Student: The target is the clostridial UPF0237 protein J6K44_01640: MKAVVTVTGKDKVGIIAMASAECAKYGANIVDISQTVMKDYFAMIMLIELDGLTTDFASFSDKLQIAGTEAGVDIRVMHEDIFNTMHKI

The starting antibody Fv is: VH: EVQLVESGGGLVQPGGSLRLSCAASGFTLEFFNMHWVRQAPGKGLEWVASIQAEFGFTSYADSVKGRFTISADTSKNTAYLQMNSLRAEDTAVYYCARVVSFIDLERNYLYDAFGYWGQGTLVTVSS VL: DIQMTQSPSSLSASVGDRVTITCRASQSIGRGLAWYQQKPGKAPKLLIYSASSLLSGVPSRFSGSRSGTDFTLTISSLQPEDFATYYCQQSYSTEWTFGQGTKVEIK

Computed backbone of the complex, before any changes:
């Protein structure tokens, strides 16, 4: 079980620590990371494993989105069932 | 198993065109930064171009700007390098490479490097 | 563009020797530097990221260090399989650049 976490915003200071801490807190393992830094904002994409998740996926997703809002970034979470349907993976 | 397989290399005359492909498997290409890096025979590595397909960002080395175009077809999980107005100095092995962002929790930072490489495809520009 | 200057361009050493390769950036790049190994006829292979972080599976005889804009790759005890060309590469800017390479030859 995997999910894709997308973080977008204007400043990445503190965001990596916040996202990593939330993943660790709920047992989500970060398998792969991509970033793109642009003149107007940044984007970070994390592939995470959910096998060790200590809460349900919806609660985990909500916690990440709330943490993102508090840090001034947009966090979106897409379960592998959704992106496998869209990307044939 | 992340895999990258280049194809489309060959012999071409100066002024000609060639399109390289990089077929990716084991990951969704759209979400990662894909690059072309070339190596002329007996020479060092030279970065050529990059694409981030989800957001549509591209970048090019000065030596290829206006002549080369990087693109991706996310439905085929494949990146491309269209090479136009080829010159003898474009002769090289062309690698596609995927960036990995490595997390440094102590410094709260991501450090990028080419974690995955294809085996390369040879482009020879000669009359 | 950020220029990466590697030295030496080549060296010869015996098995068991300590080998040091240096790379200098033309401006500050923080720790945004990686080291690659390339054997003849093969694609490059990542060894070190973030100036000093060893990729999983890379032998512990490899190490990296940074002093300002000067970066060093060290092989503490050269092995026969370490015959290769080594490249540094900065990923600090949006136009990534490589050093010229250092060819390590086993005597």
């Amino acid at each position: 079980m995997k999910a894709v976490v997308t973080v977008t915003g204007k400043d990445k200071v503190g965001i990596i620590a916040m996202a990593s801490a939330e993943c660790a807190k709920y047992g989500a393992n970060i398998v792969d990371i991509s970033q793109t830094v642009m003149k107007d904002y940044f984007a970070m994409i994390m592939l995470i494993e959910l096998d060790g998740l200590t809460t349900d996926f919806a609660s985990f997703s909500d916690k990440l989105q709330i943490a993102g809002t508090e840090a001034g970034v947009d966090i979106r979470v897409m379960h592998e069932d959704i992106f496998n349907t869209m990307h044939k993976i | 198993e992340v895999q990258l397989v280049e194809s489309g290399g060959g012999l071409v005359q100066p002024g000609g065109s060639l399109r390289l492909s990089c077929a990716a498997s084991g990951f969704t290409l759209e979400f990662f930064n894909m690059h072309w890096v070339r190596q002329a025979p007996g020479k060092g590595l030279e970065w050529v171009a990059s694409i981030q397909a989800e957001f549509g960002f591209t970048s090019y080395a000065d030596s290829v700007k206006g002549r080369f175009t990087i693109s991706a077809d996310t439905s085929k999980n494949t990146a491309y390098l269209q090479m136009n107005s080829l010159r003898a100095e474009d002769t090289a092995v062309y690698y596609c490479a995927r960036v990995v962002s490595f997390i440094d929790l102590e410094r709260n930072y991501l450090y990028d490097a080419f974690g995955y490489w294809g085996q390369g495809t040879l482009v020879t520009v000669s009359s | 563009d950020i220029q990466m200057t590697q030295s030496p361009s080549s060296l010869s050493a015996s098995v068991g020797d300590r080998v040091t390769i240096t790379c200098r950036a033309s401006q500050s790049i923080g720790r945004g530097l990686a080291w690659y190994q390339q054997k003849p006829g093969k694609a490059p292979k990542l060894l070190i990221y973030s100036a000093s972080s060893l990729l999983s599976g890379v032998p512990s005889r490899f190490s990296g260090s940074r002093s300002g804009t000067d970066f060093t790759l060290t092989i503490s005890s050269l092995q026969p399989e370490d015959f290769a060309t080594y490249y540094c590469q900065q990923s600090y800017s949006t136009e990534w650049t490589f050093g010229q390479g250092t060819k390590v030859e086993i005597k």

How does it sit?

Tutor: All structures and binding outcomes here are computed, not measured. Numbering is sequential along each chain; antibody residues are marked heavy or light, and the rest are the target's.

The heavy chain covers the target's strands and nearby helical residues. In CDR-H1, heavy F31 rests on V4, I45 and H87. In CDR-H2, heavy F55 meets T8 and A43. CDR-H3 runs along I33 to Q35 and reaches I16.

Student: Heavy Y109, in CDR-H3, lies against K12. Does Y109V disrupt association with the target?

Tutor: No, predicted association is about the same, so the start remains our reference, the design to beat. Valine loses K12 and only grazes I16, suggesting that the ring contributes little.

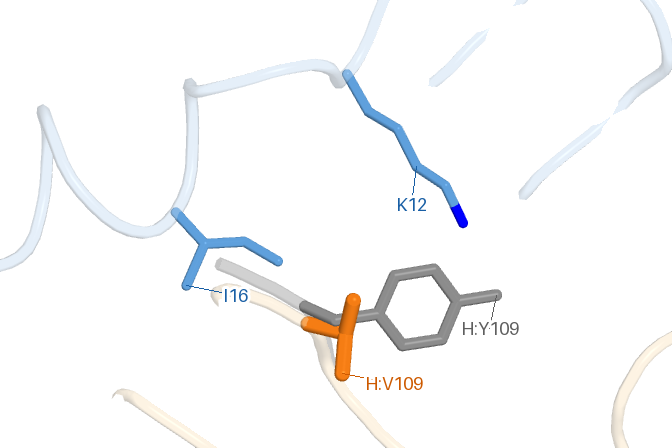
Heavy Y109V with K12 and I16, showing the old side chain in gray, the new in orange and target residues in blue. Here and below, any dashes link polar atoms that lie close in one sampled model; the text follows the consensus of the predictions, so the two can differ.

Student: Heavy L110 nestles among I16, I33, Q35 and M44, its backbone hydrogen-bonded to Q35. How does L110S affect the thermodynamic favourability of binding?

Tutor: It goes down sharply in the prediction, and no reliable pose emerges. Small, polar serine probably cannot fill this largely hydrophobic patch.

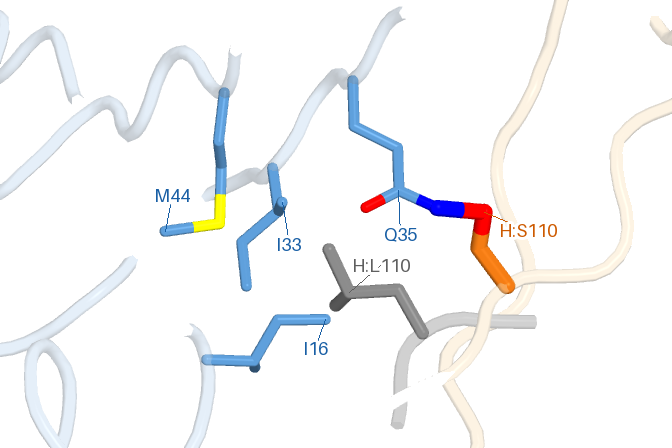
Heavy L110S with I16, I33, Q35 and M44.

Student: Heavy Y109K replaces the ring beside K12 with lysine. How should this design be ranked?

Tutor: About level with the reference in predicted binding, so tyrosine stays. Like valine, lysine leaves K12 and just brushes I16, apparently at little cost.

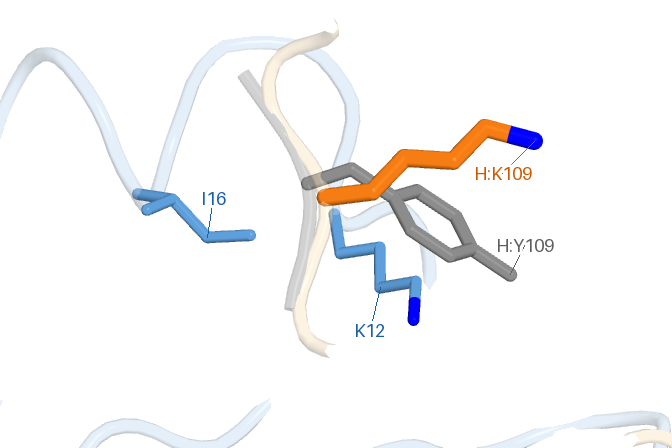
Heavy Y109K with K12 and I16.

Student: Heavy F57, in CDR-H2, contacts M38. Is my colleague right that the F57Y design binds more poorly?

Tutor: No, it is predicted to bind more strongly and becomes the reference. Tyrosine only skims V37, and heavy N108 loses its contacts with G14 and A17. The hydroxyl may suit a partly exposed site, but the contacts don't explain the gain.

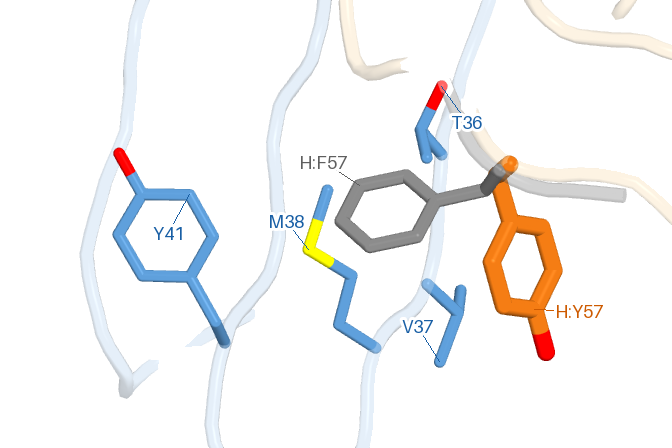
Heavy F57Y with T36, V37, M38 and Y41.

Student: Heavy F27, in CDR-H1, hardly reaches I89. Would swapping to the F27D design improve our hit?

Tutor: No, it is a large predicted setback, with no dependable pose. Phenylalanine may support the loop from within, a job that charged aspartate would do poorly.

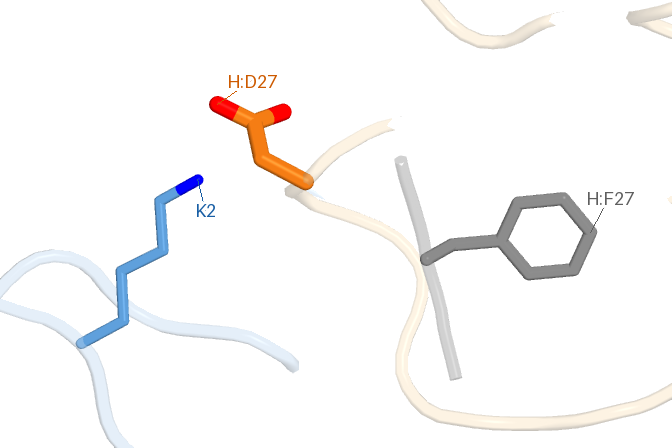
Heavy F27D, laid onto the earlier design's pose, with K2.

Student: Heavy N33, in the same loop, hydrogen-bonds to the backbone of Q35. Does N33F disrupt association?

Tutor: Yes, modelled association is severely disrupted, and the antibody's placement becomes uncertain. A phenyl ring cannot make that bond and probably crowds the strand.

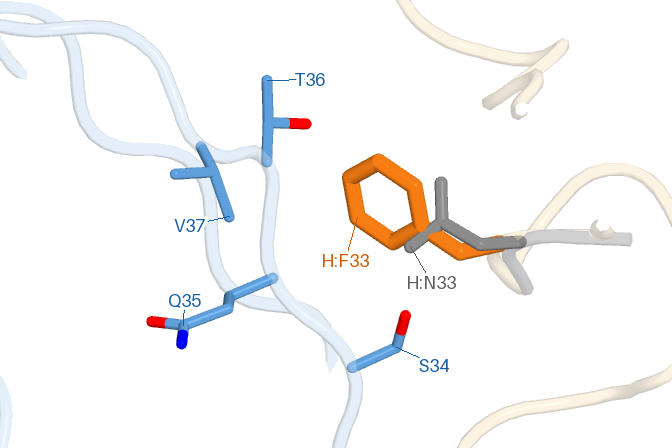
Heavy N33F with S34, Q35, T36 and V37.

Student: In CDR-H3, heavy R98 forms a salt bridge with D32, heavy I103 touches I16 and I33, and heavy D112 hydrogen-bonds to Q35. How do R98D, I103P and D112E together affect the favourability of binding?

Tutor: It is predicted to fall steeply, leaving no trustworthy pose. Aspartate could repel D32, proline could distort the loop, and glutamate could overreach Q35, but their effects cannot be separated.

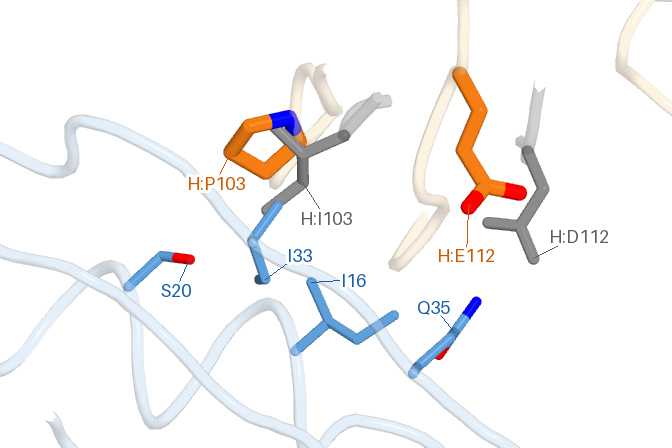
Heavy I103P and D112E with I16, S20, I33 and Q35.

Student: Back at heavy Y109, which leans on K12, how should Y109E rank?

Tutor: Above the reference in predicted binding, so it is carried forward with heavy F57Y. Glutamate forms a salt bridge with K12, which neither valine nor lysine can do, so complementary charge is the likely benefit. A bridge also appears between heavy E54 and R76.

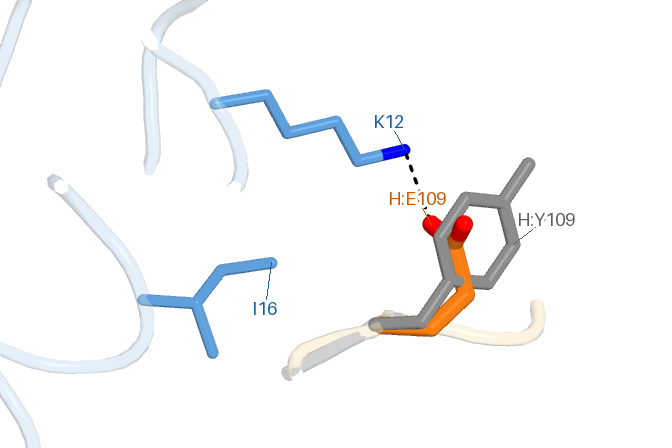
Heavy Y109E with K12 and I16.

Student: Heavy F31 now sits against V4, I45 and F83. My colleague expects F31W to weaken binding. Is that true?

Tutor: Yes, the prediction supports your colleague, by a wide margin. Tryptophan keeps V4, I45 and the backbone hydrogen bond to S34 but loses F83, and heavy E54 parts from R76. The larger ring may displace its neighbours.

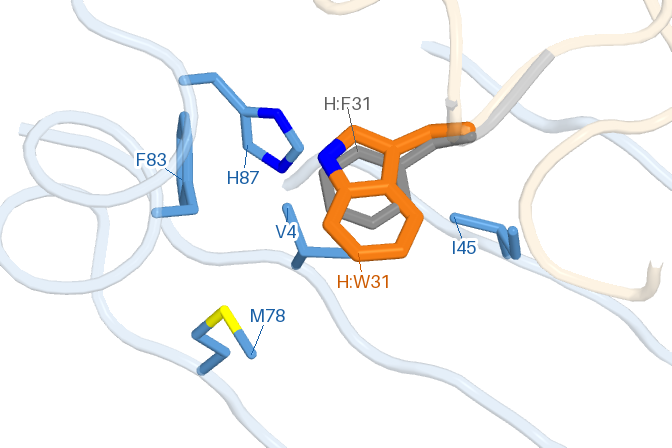
Heavy F31W with V4, I45, M78, F83 and H87.

Student: Heavy N108, in CDR-H3, now touches V13, I16 and A17. Would N108D improve our hit?

Tutor: No, it is a computed setback. Aspartate hydrogen-bonds to the backbone of G14 but gives up that packing, and the bridge from heavy E54 to R76 disappears. The new bond seemingly does not repay those losses.

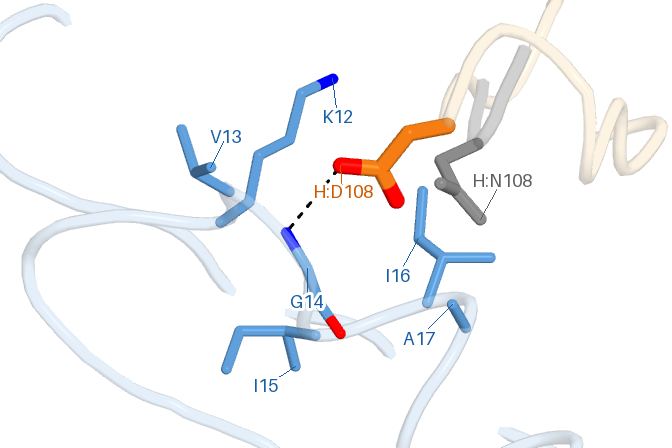
Heavy N108D with the target stretch from K12 to A17.

Student: Consider heavy F31Y, R98D and D112Y together, at positions contacting the V4 patch, D32 and Q35 respectively. Do they disrupt association?

Tutor: Yes, predicted association suffers greatly, with no convincing pose. Both designs containing heavy R98D fare badly, which casts suspicion on the charge reversal, though neither isolates it.

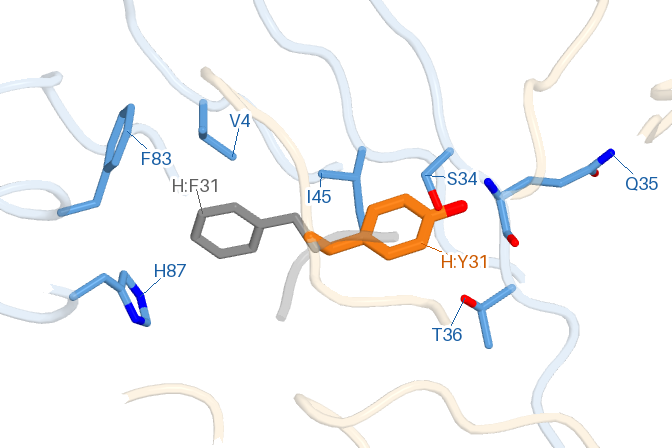
Heavy F31Y, laid onto the earlier design's pose, with V4, S34, Q35, T36, I45, F83 and H87.

Student: Heavy Y57 rests on M38 in the current reference. How does reverting it with Y57F affect the favourability of binding?

Tutor: The computed favourability drops greatly. Phenylalanine touches T36, M38 and Y41, while heavy Q52 loses T36 and heavy N108 loses V13 and I16. Both directions of this swap favor the hydroxyl, though its role remains unclear.

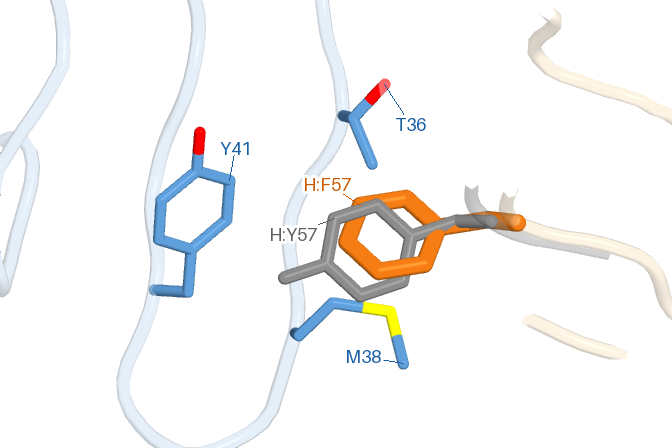
Heavy Y57F with T36, M38 and Y41.

Student: Heavy E54, in CDR-H2, pairs with R76. Where should the E54Y design rank?

Tutor: Below the reference in predicted binding. Tyrosine lies across T6, I45 and M78, but here that packing apparently fails to make up for the salt bridge.

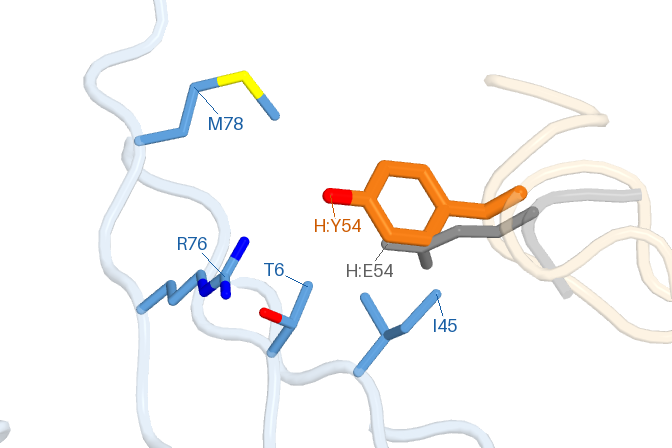
Heavy E54Y with T6, I45, R76 and M78.

Student: Heavy L105, in CDR-H3, just grazes S20. Does the L105I design bind more poorly, as my colleague thinks?

Tutor: Yes, far more poorly in the prediction. Isoleucine meets A17, heavy N108 rearranges its contacts, and heavy N33 loses a hydrogen bond to S34. Branching nearer the backbone may strain the loop.

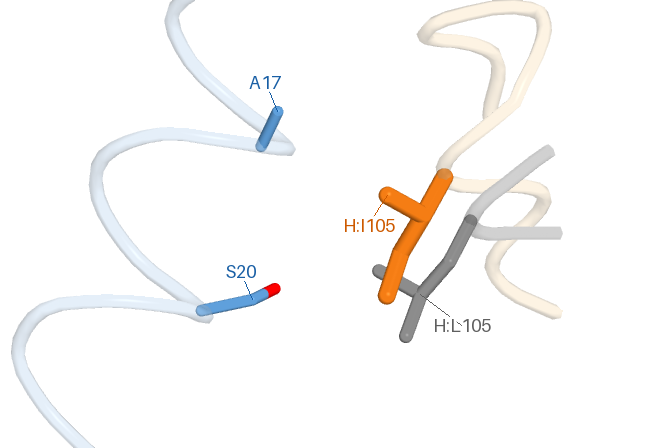
Heavy L105I with A17 and S20.

Student: Heavy F31 contacts V4, I45 and F83, heavy E54 pairs with R76, and heavy N108 touches V13, I16 and A17. Would combining F31W, E54Y and N108D improve our hit?

Tutor: Yes, it is a predicted improvement and becomes the reference, although each mutation loses alone. Tryptophan retains the old contacts and adds L47 and M78. Tyrosine covers T6, I45 and M78, and aspartate bonds to the backbone of G14.

The rings may fit jointly around I45 and M78. Each single mutation also breaks the R76 bridge, so the combination perhaps pays that price only once. No one mutation can take the credit.

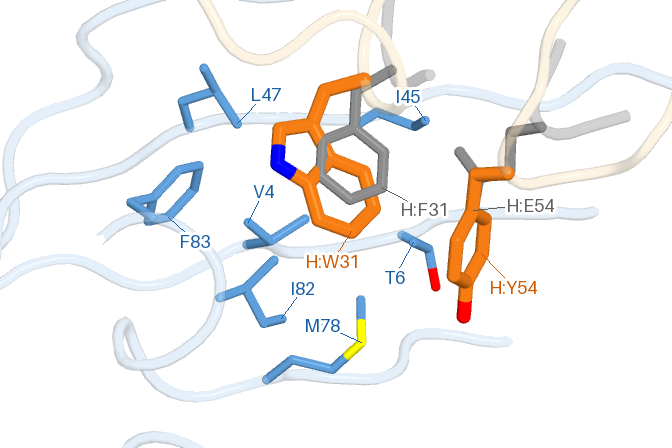
Heavy F31W and E54Y with V4, T6, I45, L47, M78, I82 and F83.

Student: Which design is best overall?

Tutor: That one, carrying heavy F31W, E54Y, F57Y, N108D and Y109E. Its predicted binding is far better than the start's, and its interface is modelled with confidence.

Its sequence is: VH: EVQLVESGGGLVQPGGSLRLSCAASGFTLEWFNMHWVRQAPGKGLEWVASIQAYFGYTSYADSVKGRFTISADTSKNTAYLQMNSLRAEDTAVYYCARVVSFIDLERDELYDAFGYWGQGTLVTVSS VL: DIQMTQSPSSLSASVGDRVTITCRASQSIGRGLAWYQQKPGKAPKLLIYSASSLLSGVPSRFSGSRSGTDFTLTISSLQPEDFATYYCQQSYSTEWTFGQGTKVEIK

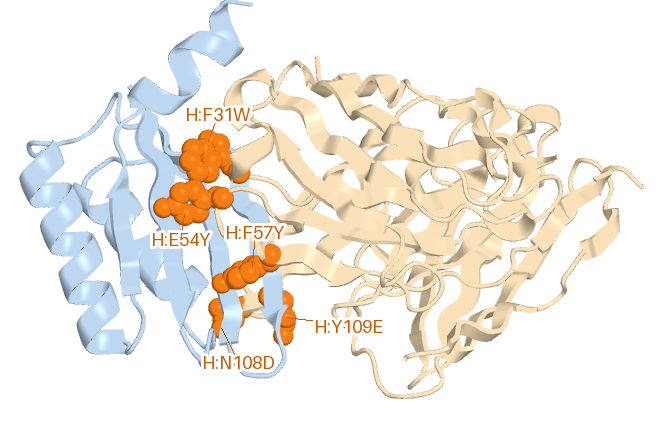
The final complex, with the target pale blue, the binder pale orange and side chains that differ from the start as orange spheres.

Student: What does this target want from a binder?

Tutor: The predictions favor aromatic cover over the hydrophobic face around V4, I45 and M78, with heavy W31 and Y54 introduced together, alongside heavy D108 near G14. They favor tyrosine at heavy 57 near M38, an acid at heavy 109 near K12, and leucines at heavy 105 and 110 by I16. The K12 salt bridge is absent from the final model, however, so its lasting role is uncertain.

Along the strand, the favored designs keep matched polar partners: heavy R98 for D32, and heavy N33 and D112 for Q35. The light chain supplies only light T94 against M38.

The predictions disfavor a bulky ring at heavy 33, a small polar residue at heavy 110, isoleucine at heavy 105, and aspartate at heavy 27 and probably heavy 98. They also suggest that a residue with little target contact can still matter, and that mutations which lose separately can be worth combining.